# Substitutions in a minibinder against a DUF2383 domain-containing protein

The target was a DUF2383 domain-containing protein from Flavobacteriales.

Target sequence: MRIDKNIHFLLEKLLNSYRENKILYLNSADSQYKPSFNRFFNHQAIIRNNMFFSISNILSEIGVEAEDVILKRPDIKQFMSTKIEREKEDLFYKNLKKDTEIKEILLKLVKIDNKKNRIEVYKKHLNKISESIKANKSYSVEVNEKMFLNT

Starting binder: KKKSKKIIALEKAYAYYSAIQRKAVLKVTSGGISPESYDKNMAIVDATDIILQALWEALEEEQ

Predicted starting complex, target first:
């Protein structure tokens, strides 16, 4: 069955974005933050992995294998930092930026896709991404306020 | 040498369960994991979340 070229492009972009987002969250959890922060990062990485496979299944149903559309070397350099930079960097803000990009892709897919079962998947993902955006904002404010009060 | 034996024991326990949790997280985020392995490793993640939080709080109290 032929699929709209714009939907196909957005699904590929979304798949790669979920893979990159998972990696960023996994690396964020390796930062030796307090357990509640690392718990948040680990659980977000697990969620992104599940979202990745949901989109992979959609692509498979239209005859596209994920291995054929995954970037072999994801552009994660802008999300990676040295150990010293990770200790100073606001990891919640970095993950917020990536979550915001994903939200925009999902909103476009909801608008232009015409298959009800796929739209239901996008909306479920949107709810979880929106919750993640709110949580990252709250933690970012908390971390920056603590740093500001300690100066 | 200045750390108490209690702090050293807590730090060792924290490192031990952190490594267990990291391994479980990497398994559940891998491709091709079976549903049974996923459930087992998620249970490990959940249990170690509780343990690591308690150890962290104990370490903070000792400082």
């Amino acid at each position: 069955m032929r699929i709209d070229k714009n939907i196909h492009f957005l699904l590929e972009k979304l798949l790669n974005s979920y893979r990159e987002n998972k990696i960023l969250y996994l690396n964020s959890a390796d930062s030796q933050y307090k357990p509640s922060f690392n718990r948040f990062f680990n659980h977000q990485a697990i969620i992104r992995n599940n979202m990745f496979f949901s989109i992979s299944n959609i692509l498979s149903e239209i005859g596209v294998e994920a291995e054929d559309v995954i970037l072999k070397r994801p552009d994660i350099k802008q999300f990676m930092s040295t150990k010293i930079e990770r200790e100073k960097e606001d990891l919640f803000y970095k993950n917020l930026k990536k979550d915001t990009e994903i939200k925009e892709i999902l909103l476009k897919l909801v608008k232009i896709d015409n298959k009800k079962n796929r739209i239901e998947v996008y909306k479920k993902h949107l709810n979880k991404i929106s919750e993640s955006i709110k949580a990252n904002k709250s933690y970012s404010v908390e971390v920056n306020e603590k740093m500001f009060l300690n100066t | 040498k200045k750390k108490s034996k209690k702090i050293i024991a807590l730090e060792k326990a924290y490192a031990y369960y952190s490594a267990i949790q990291r391994k479980a997280v990497l398994k559940v985020t891998s491709g091709g994991i079976s549903p049974e392995s996923y459930d087992k490793n998620m249970a490990i993640v959940d249990a170690t979340d509780i343990i690591l939080q308690a150890l962290w709080e104990a370490l903070e109290e000792e400082q």

Binding was never measured, and all structures and effects described here are computed predictions.

## R22Q/Y38A

R22Q/Y38A was predicted to weaken binding greatly relative to the starting design. In binder helix 1, R22 had hydrogen-bonded to the backbone of target L26 and rested against target D30. In helix 2, Y38 had hydrogen-bonded to target N50. Neither shorter replacement held a steady contact, so either loss could have been responsible.

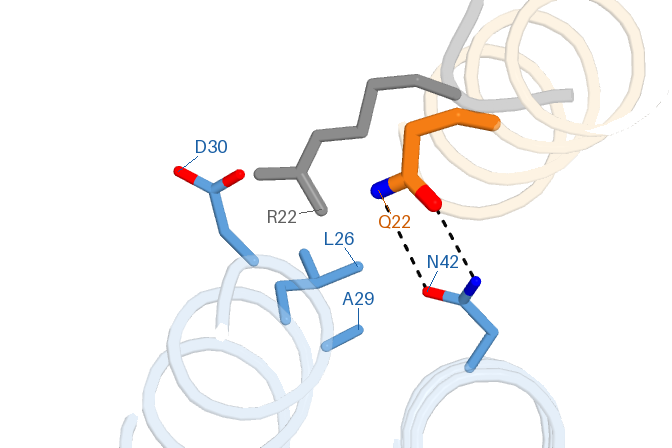
R22Q is shown with the old side chain in gray, the new one in orange, and target L26, A29, D30 and N42 in blue. Each close-up shows one of several predicted models, with close polar atoms joined by dashes; only those that persist from model to model count as bonds in the text.

## M42A/Q53K

M42A/Q53K came out far behind the starting design in the prediction. In binder helix 2, M42 had packed against target I46, while Q53 had grazed target P35, S36 and R39. The candidate could not be placed reliably. Alanine may have uncovered the hydrophobic I46, or lysine may have been repelled by R39.

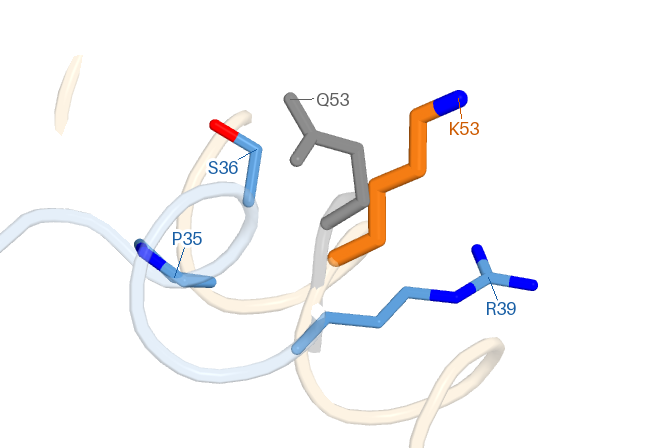
Q53K is shown with target P35, S36 and R39.

## V28L

V28L was predicted to strengthen binding and became the running best. Like valine, leucine at this helix 1 position lay against target I46 and hydrogen-bonded through its backbone to target N49. Elsewhere, binder T29 gained packing with target A45, and binder D49 traded a hydrogen bond to target H43 for a salt bridge with target R39. Binder L26 lost its contact with target L26. The longer side chain may have seated the helices more favorably.

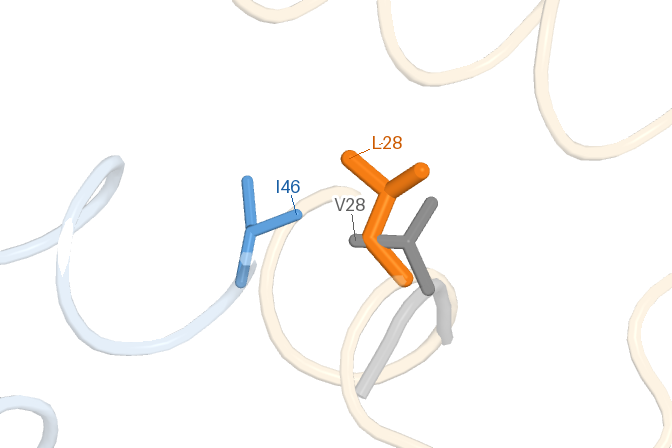
V28L is shown beside target I46.

## L52M

The predicted effect of L52M was negative. Binder L52, in helix 2, had packed against target P35, whereas methionine only brushed target P35 and N38. The branched leucine probably fitted the proline ring better than the more flexible methionine did.

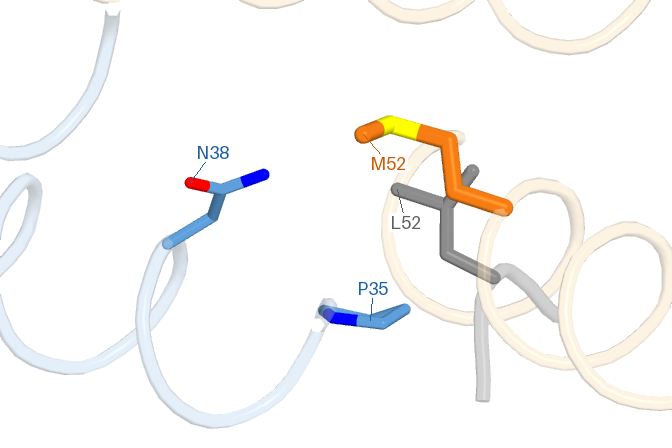
L52M appears with target P35 and N38.

## V45I

V45I was predicted to be harmless but no help, and the running best was retained. In binder helix 2, valine had only skimmed target H43, and isoleucine made similarly faint contact with target R39 and I46. Packing between binder L26 and target L26 returned without evident benefit.

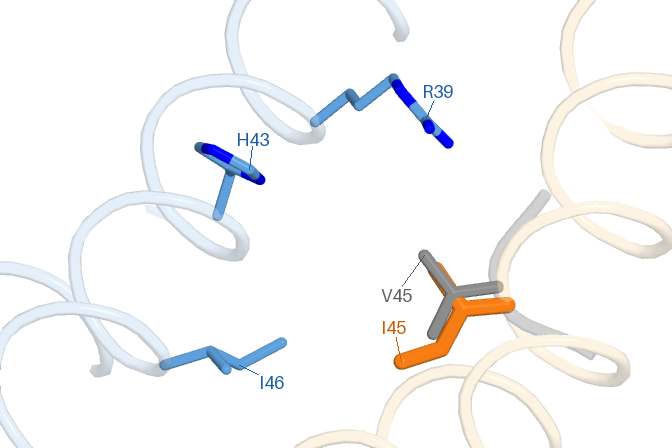
V45I is shown with target R39, H43 and I46.

## R22E/D49E

With R22E/D49E, the modelled interaction got much weaker. Binder R22 had engaged target L26 and D30, and binder D49 had paired with target R39. No dependable pose emerged. Glutamate at position 22 could not donate arginine's hydrogen bond and may have been repelled by D30. D49E kept its charge, although the extra length could also have mattered.

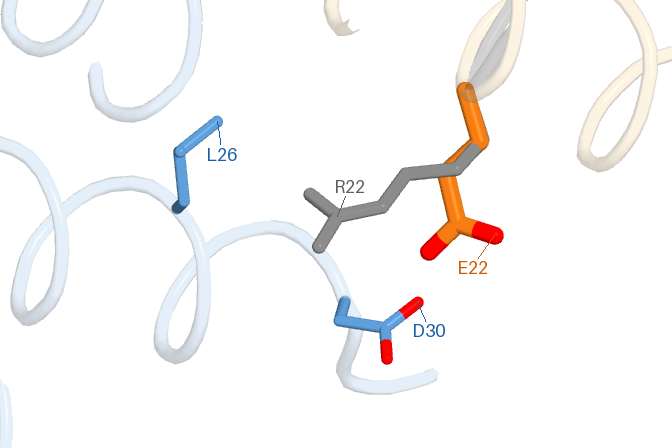
R22E is laid onto the earlier design's pose, with target L26 and D30.

## L52A/Q53I

L52A/Q53I was predicted to be harmful. In binder helix 2, alanine still packed against target P35, and isoleucine now did too, where glutamine had made only marginal contact. These contacts did not explain the decline, though losing leucine's larger nonpolar surface may have contributed.

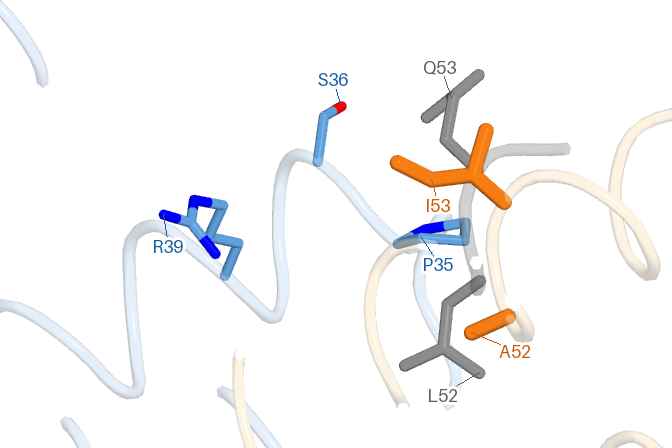
L52A/Q53I is shown with target P35, S36 and R39.

## L28A/T29P

The predicted effect of L28A/T29P was strongly negative. Binder L28 had engaged target I46 and N49. Binder T29 had made a backbone hydrogen bond to target K22 and nestled among target K22, L26, A45, I46 and N49. The candidate's placement was uncertain. Alanine may have left a gap, and proline, which lacks a backbone amide hydrogen, may have distorted the end of helix 1.

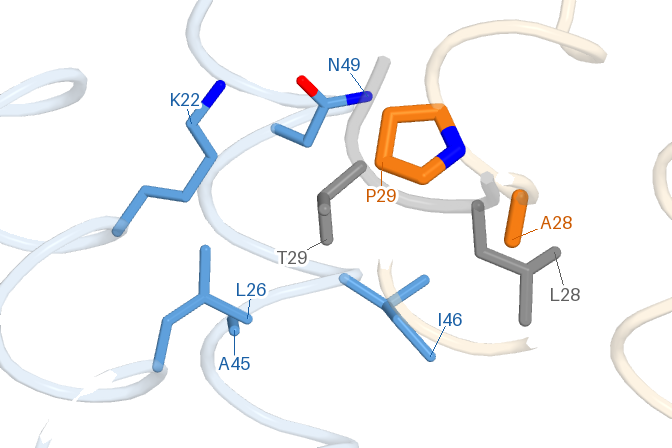
L28A/T29P is overlaid on the earlier design's pose, with target K22, L26, A45, I46 and N49.

## R22Q/L28R

R22Q/L28R fell far behind the running best in the prediction, with no reliable binding arrangement. The substitutions removed the binder arginine that had reached the backbone of target L26 and put a charge where leucine had met target I46. Either change in helix 1 could have unsettled the interface.

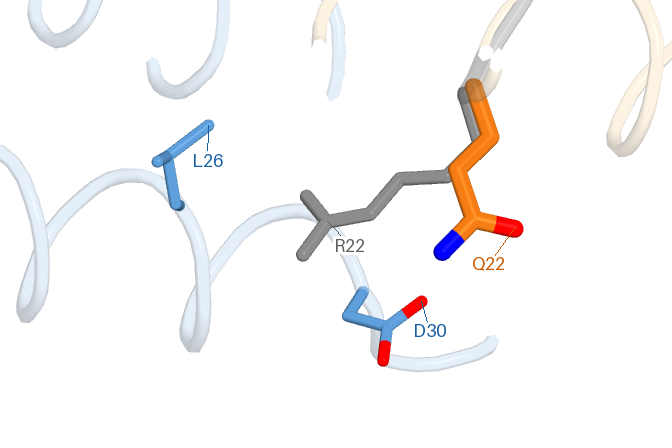
R22Q is laid onto the earlier design's pose, beside target L26 and D30.

## L28F

L28F was predicted to weaken binding sharply, and the candidate was not docked with confidence. Valine and leucine had both fitted against target I46 from this position. The rigid aromatic ring was probably too bulky for that space, suggesting that shape mattered as well as hydrophobicity.

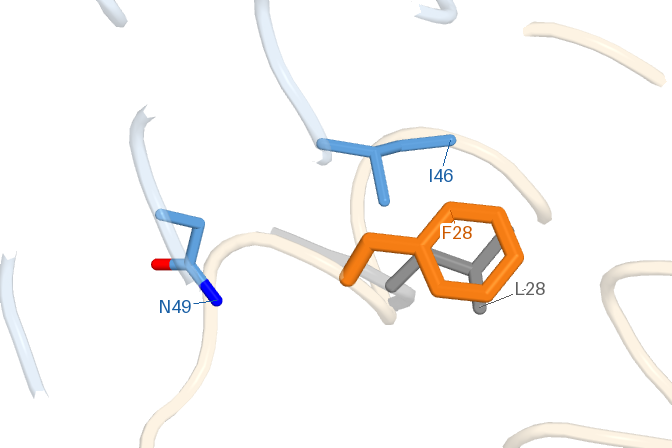
L28F is overlaid on the earlier design's pose, with target I46 and N49.

## R22F/S30P

R22F/S30P was predicted to be very harmful and yielded no trustworthy pose. Phenylalanine could not reproduce the hydrogen bond from binder R22 to the backbone of target L26. Binder S30 had only grazed target N49, but proline may have strained the loop between the helices. The two effects could not be separated.

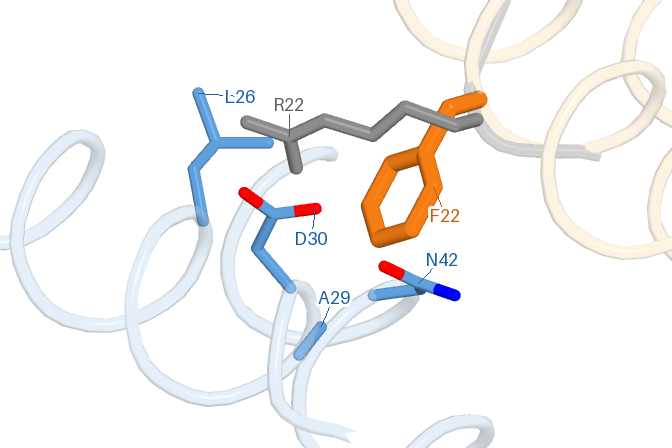
R22F is laid onto the earlier design's pose, with target L26, A29, D30 and N42.

## Q53D

Q53D came out about level with the running best in the prediction and was not kept. In binder helix 2, glutamine had lightly touched target P35 and S36, whereas aspartate formed a salt bridge with target R39. That arginine already had a partner in binder D49, so a second acid may have added little.

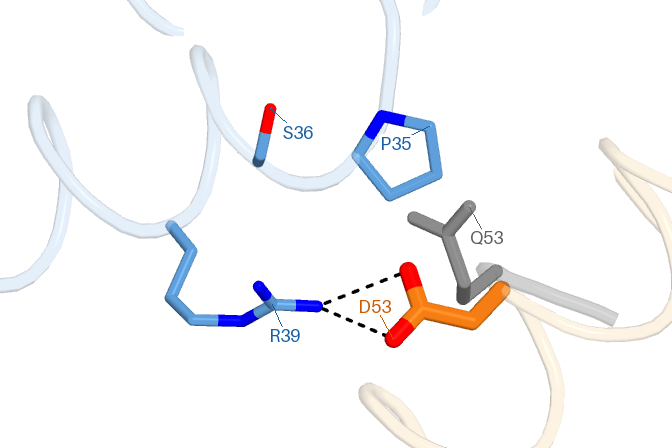
Q53D appears with target P35, S36 and R39.

## Y14P/L52Q

The modelled interaction became far weaker with Y14P/L52Q. Both original binder residues had packed against target P35, and Y14 had also hydrogen-bonded to the backbone of target Y33. The new contacts could not be assigned reliably. Proline may have disrupted helix 1, and polar glutamine may have suited P35 less well than leucine.

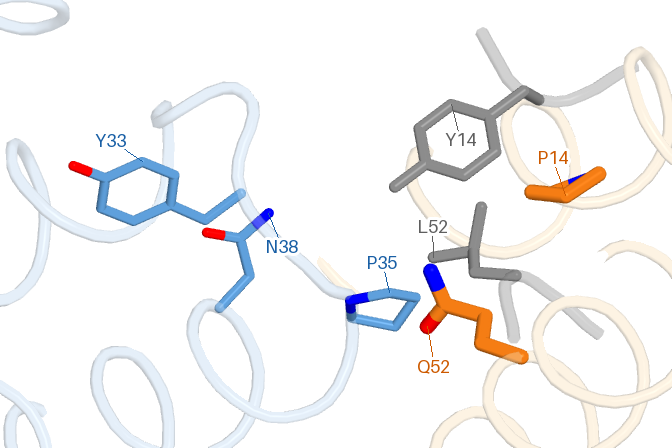
Y14P/L52Q is shown with target Y33, P35 and N38.

## Q21N/V45I

Q21N/V45I came out ahead in the prediction and became the running best. In binder helix 1, Q21 had scarcely met target N42, but the shorter asparagine hydrogen-bonded to it. Binder I45 only brushed target I46. Binder G31 gained a backbone hydrogen bond to target N49 as binder T29 lost its packing there, and binder L26 again met target L26. Because V45I alone had been neutral, the gain probably came from Q21N, by itself or together with the isoleucine.

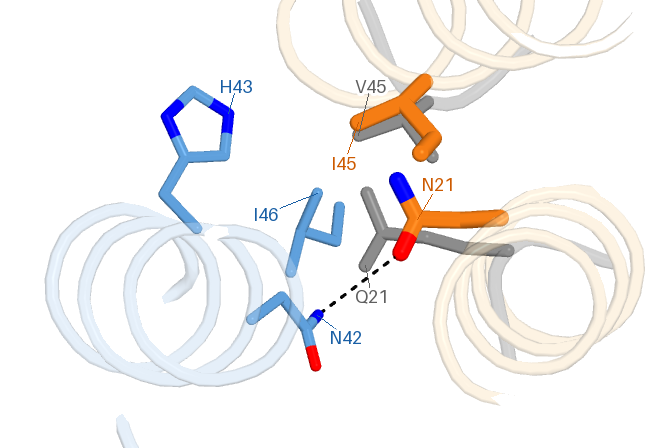
Q21N/V45I is shown with target N42, H43 and I46.

## Y14K/Y16K

Y14K/Y16K was predicted to be helpful, and both helix 1 substitutions were carried forward. Binder Y14 had packed against target P35, whereas K14 only skimmed target S31 and Q32. Position 16 had no steady target contact before or after. The contacts did not account for the gain, and neither lysine could be credited alone.

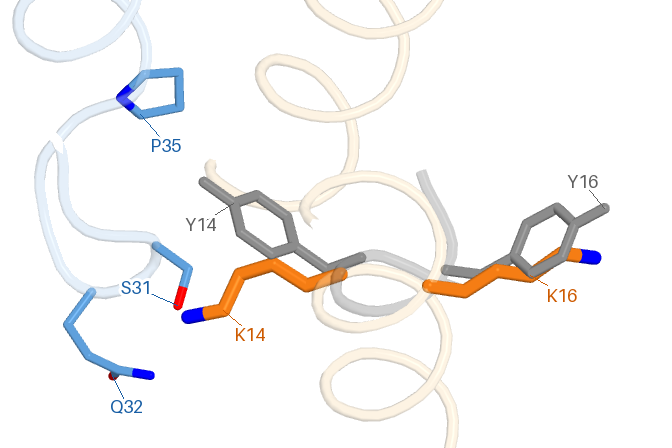
Y14K/Y16K appears with target S31, Q32 and P35.

## S18D/G31P

S18D/G31P had a large negative predicted effect and was discarded. In helix 1, binder S18 had grazed target S31, while aspartate held no steady contact. In the binder loop, G31P removed the backbone hydrogen bond to target N49 and left only a light touch on target F53. Binder T29 exchanged packing with target L26 for target N49. Proline may have barred a loop shape open to glycine, though the added charge could also have hurt.

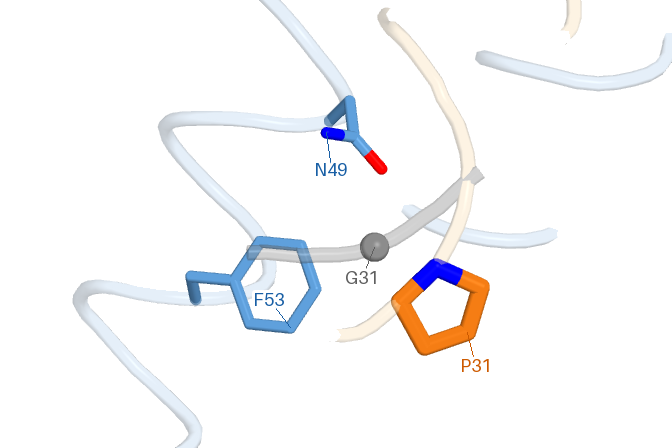
G31P is shown with target N49 and F53.

## Y14K/Y16K/Q21N/V28L/V45I

The best design overall carried Y14K/Y16K/Q21N/V28L/V45I. It came out far ahead of the starting design in the prediction, with a confidently modelled interface.

Final binder: KKKSKKIIALEKAKAKYSAINRKAVLKLTSGGISPESYDKNMAIIDATDIILQALWEALEEEQ

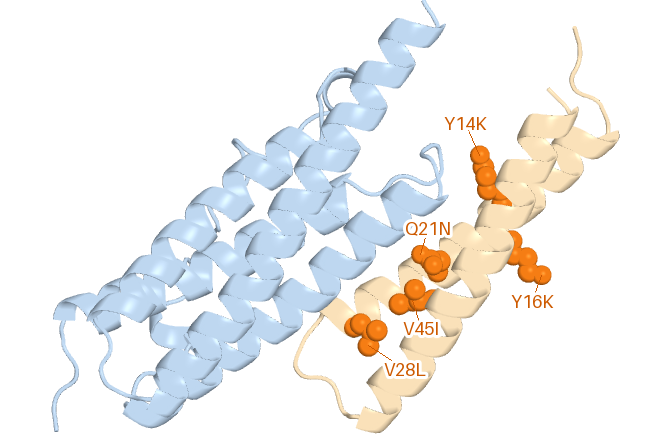
The final complex is shown with the target in pale blue, the binder in pale orange, and side chains that differ from the start as orange spheres.

The predictions favored an interface carried by the end of binder helix 1 and the adjoining loop. Leucine suited position 28, against target I46, while binder T29 fitted among target K22, L26, A45 and I46. The backbones of binder L28 and G31 hydrogen-bonded to target N49. A short amide at position 21 hydrogen-bonded to target N42, and arginine at 22 to the backbone of target L26, with nonpolar binder V25 and L26 packing against those same two residues. In helix 2, acidic D49 met target R39, and aromatic W56, which was never varied, covered target Y33, K34 and P35.

The predictions disfavored phenylalanine at binder position 28 and methionine at 52, and gave no reward for an extra acid at 53. Every candidate that replaced binder R22, trimmed binder Y38 or M42 to alanine, or introduced a proline fell far behind, although each of those changes was tested only alongside another substitution.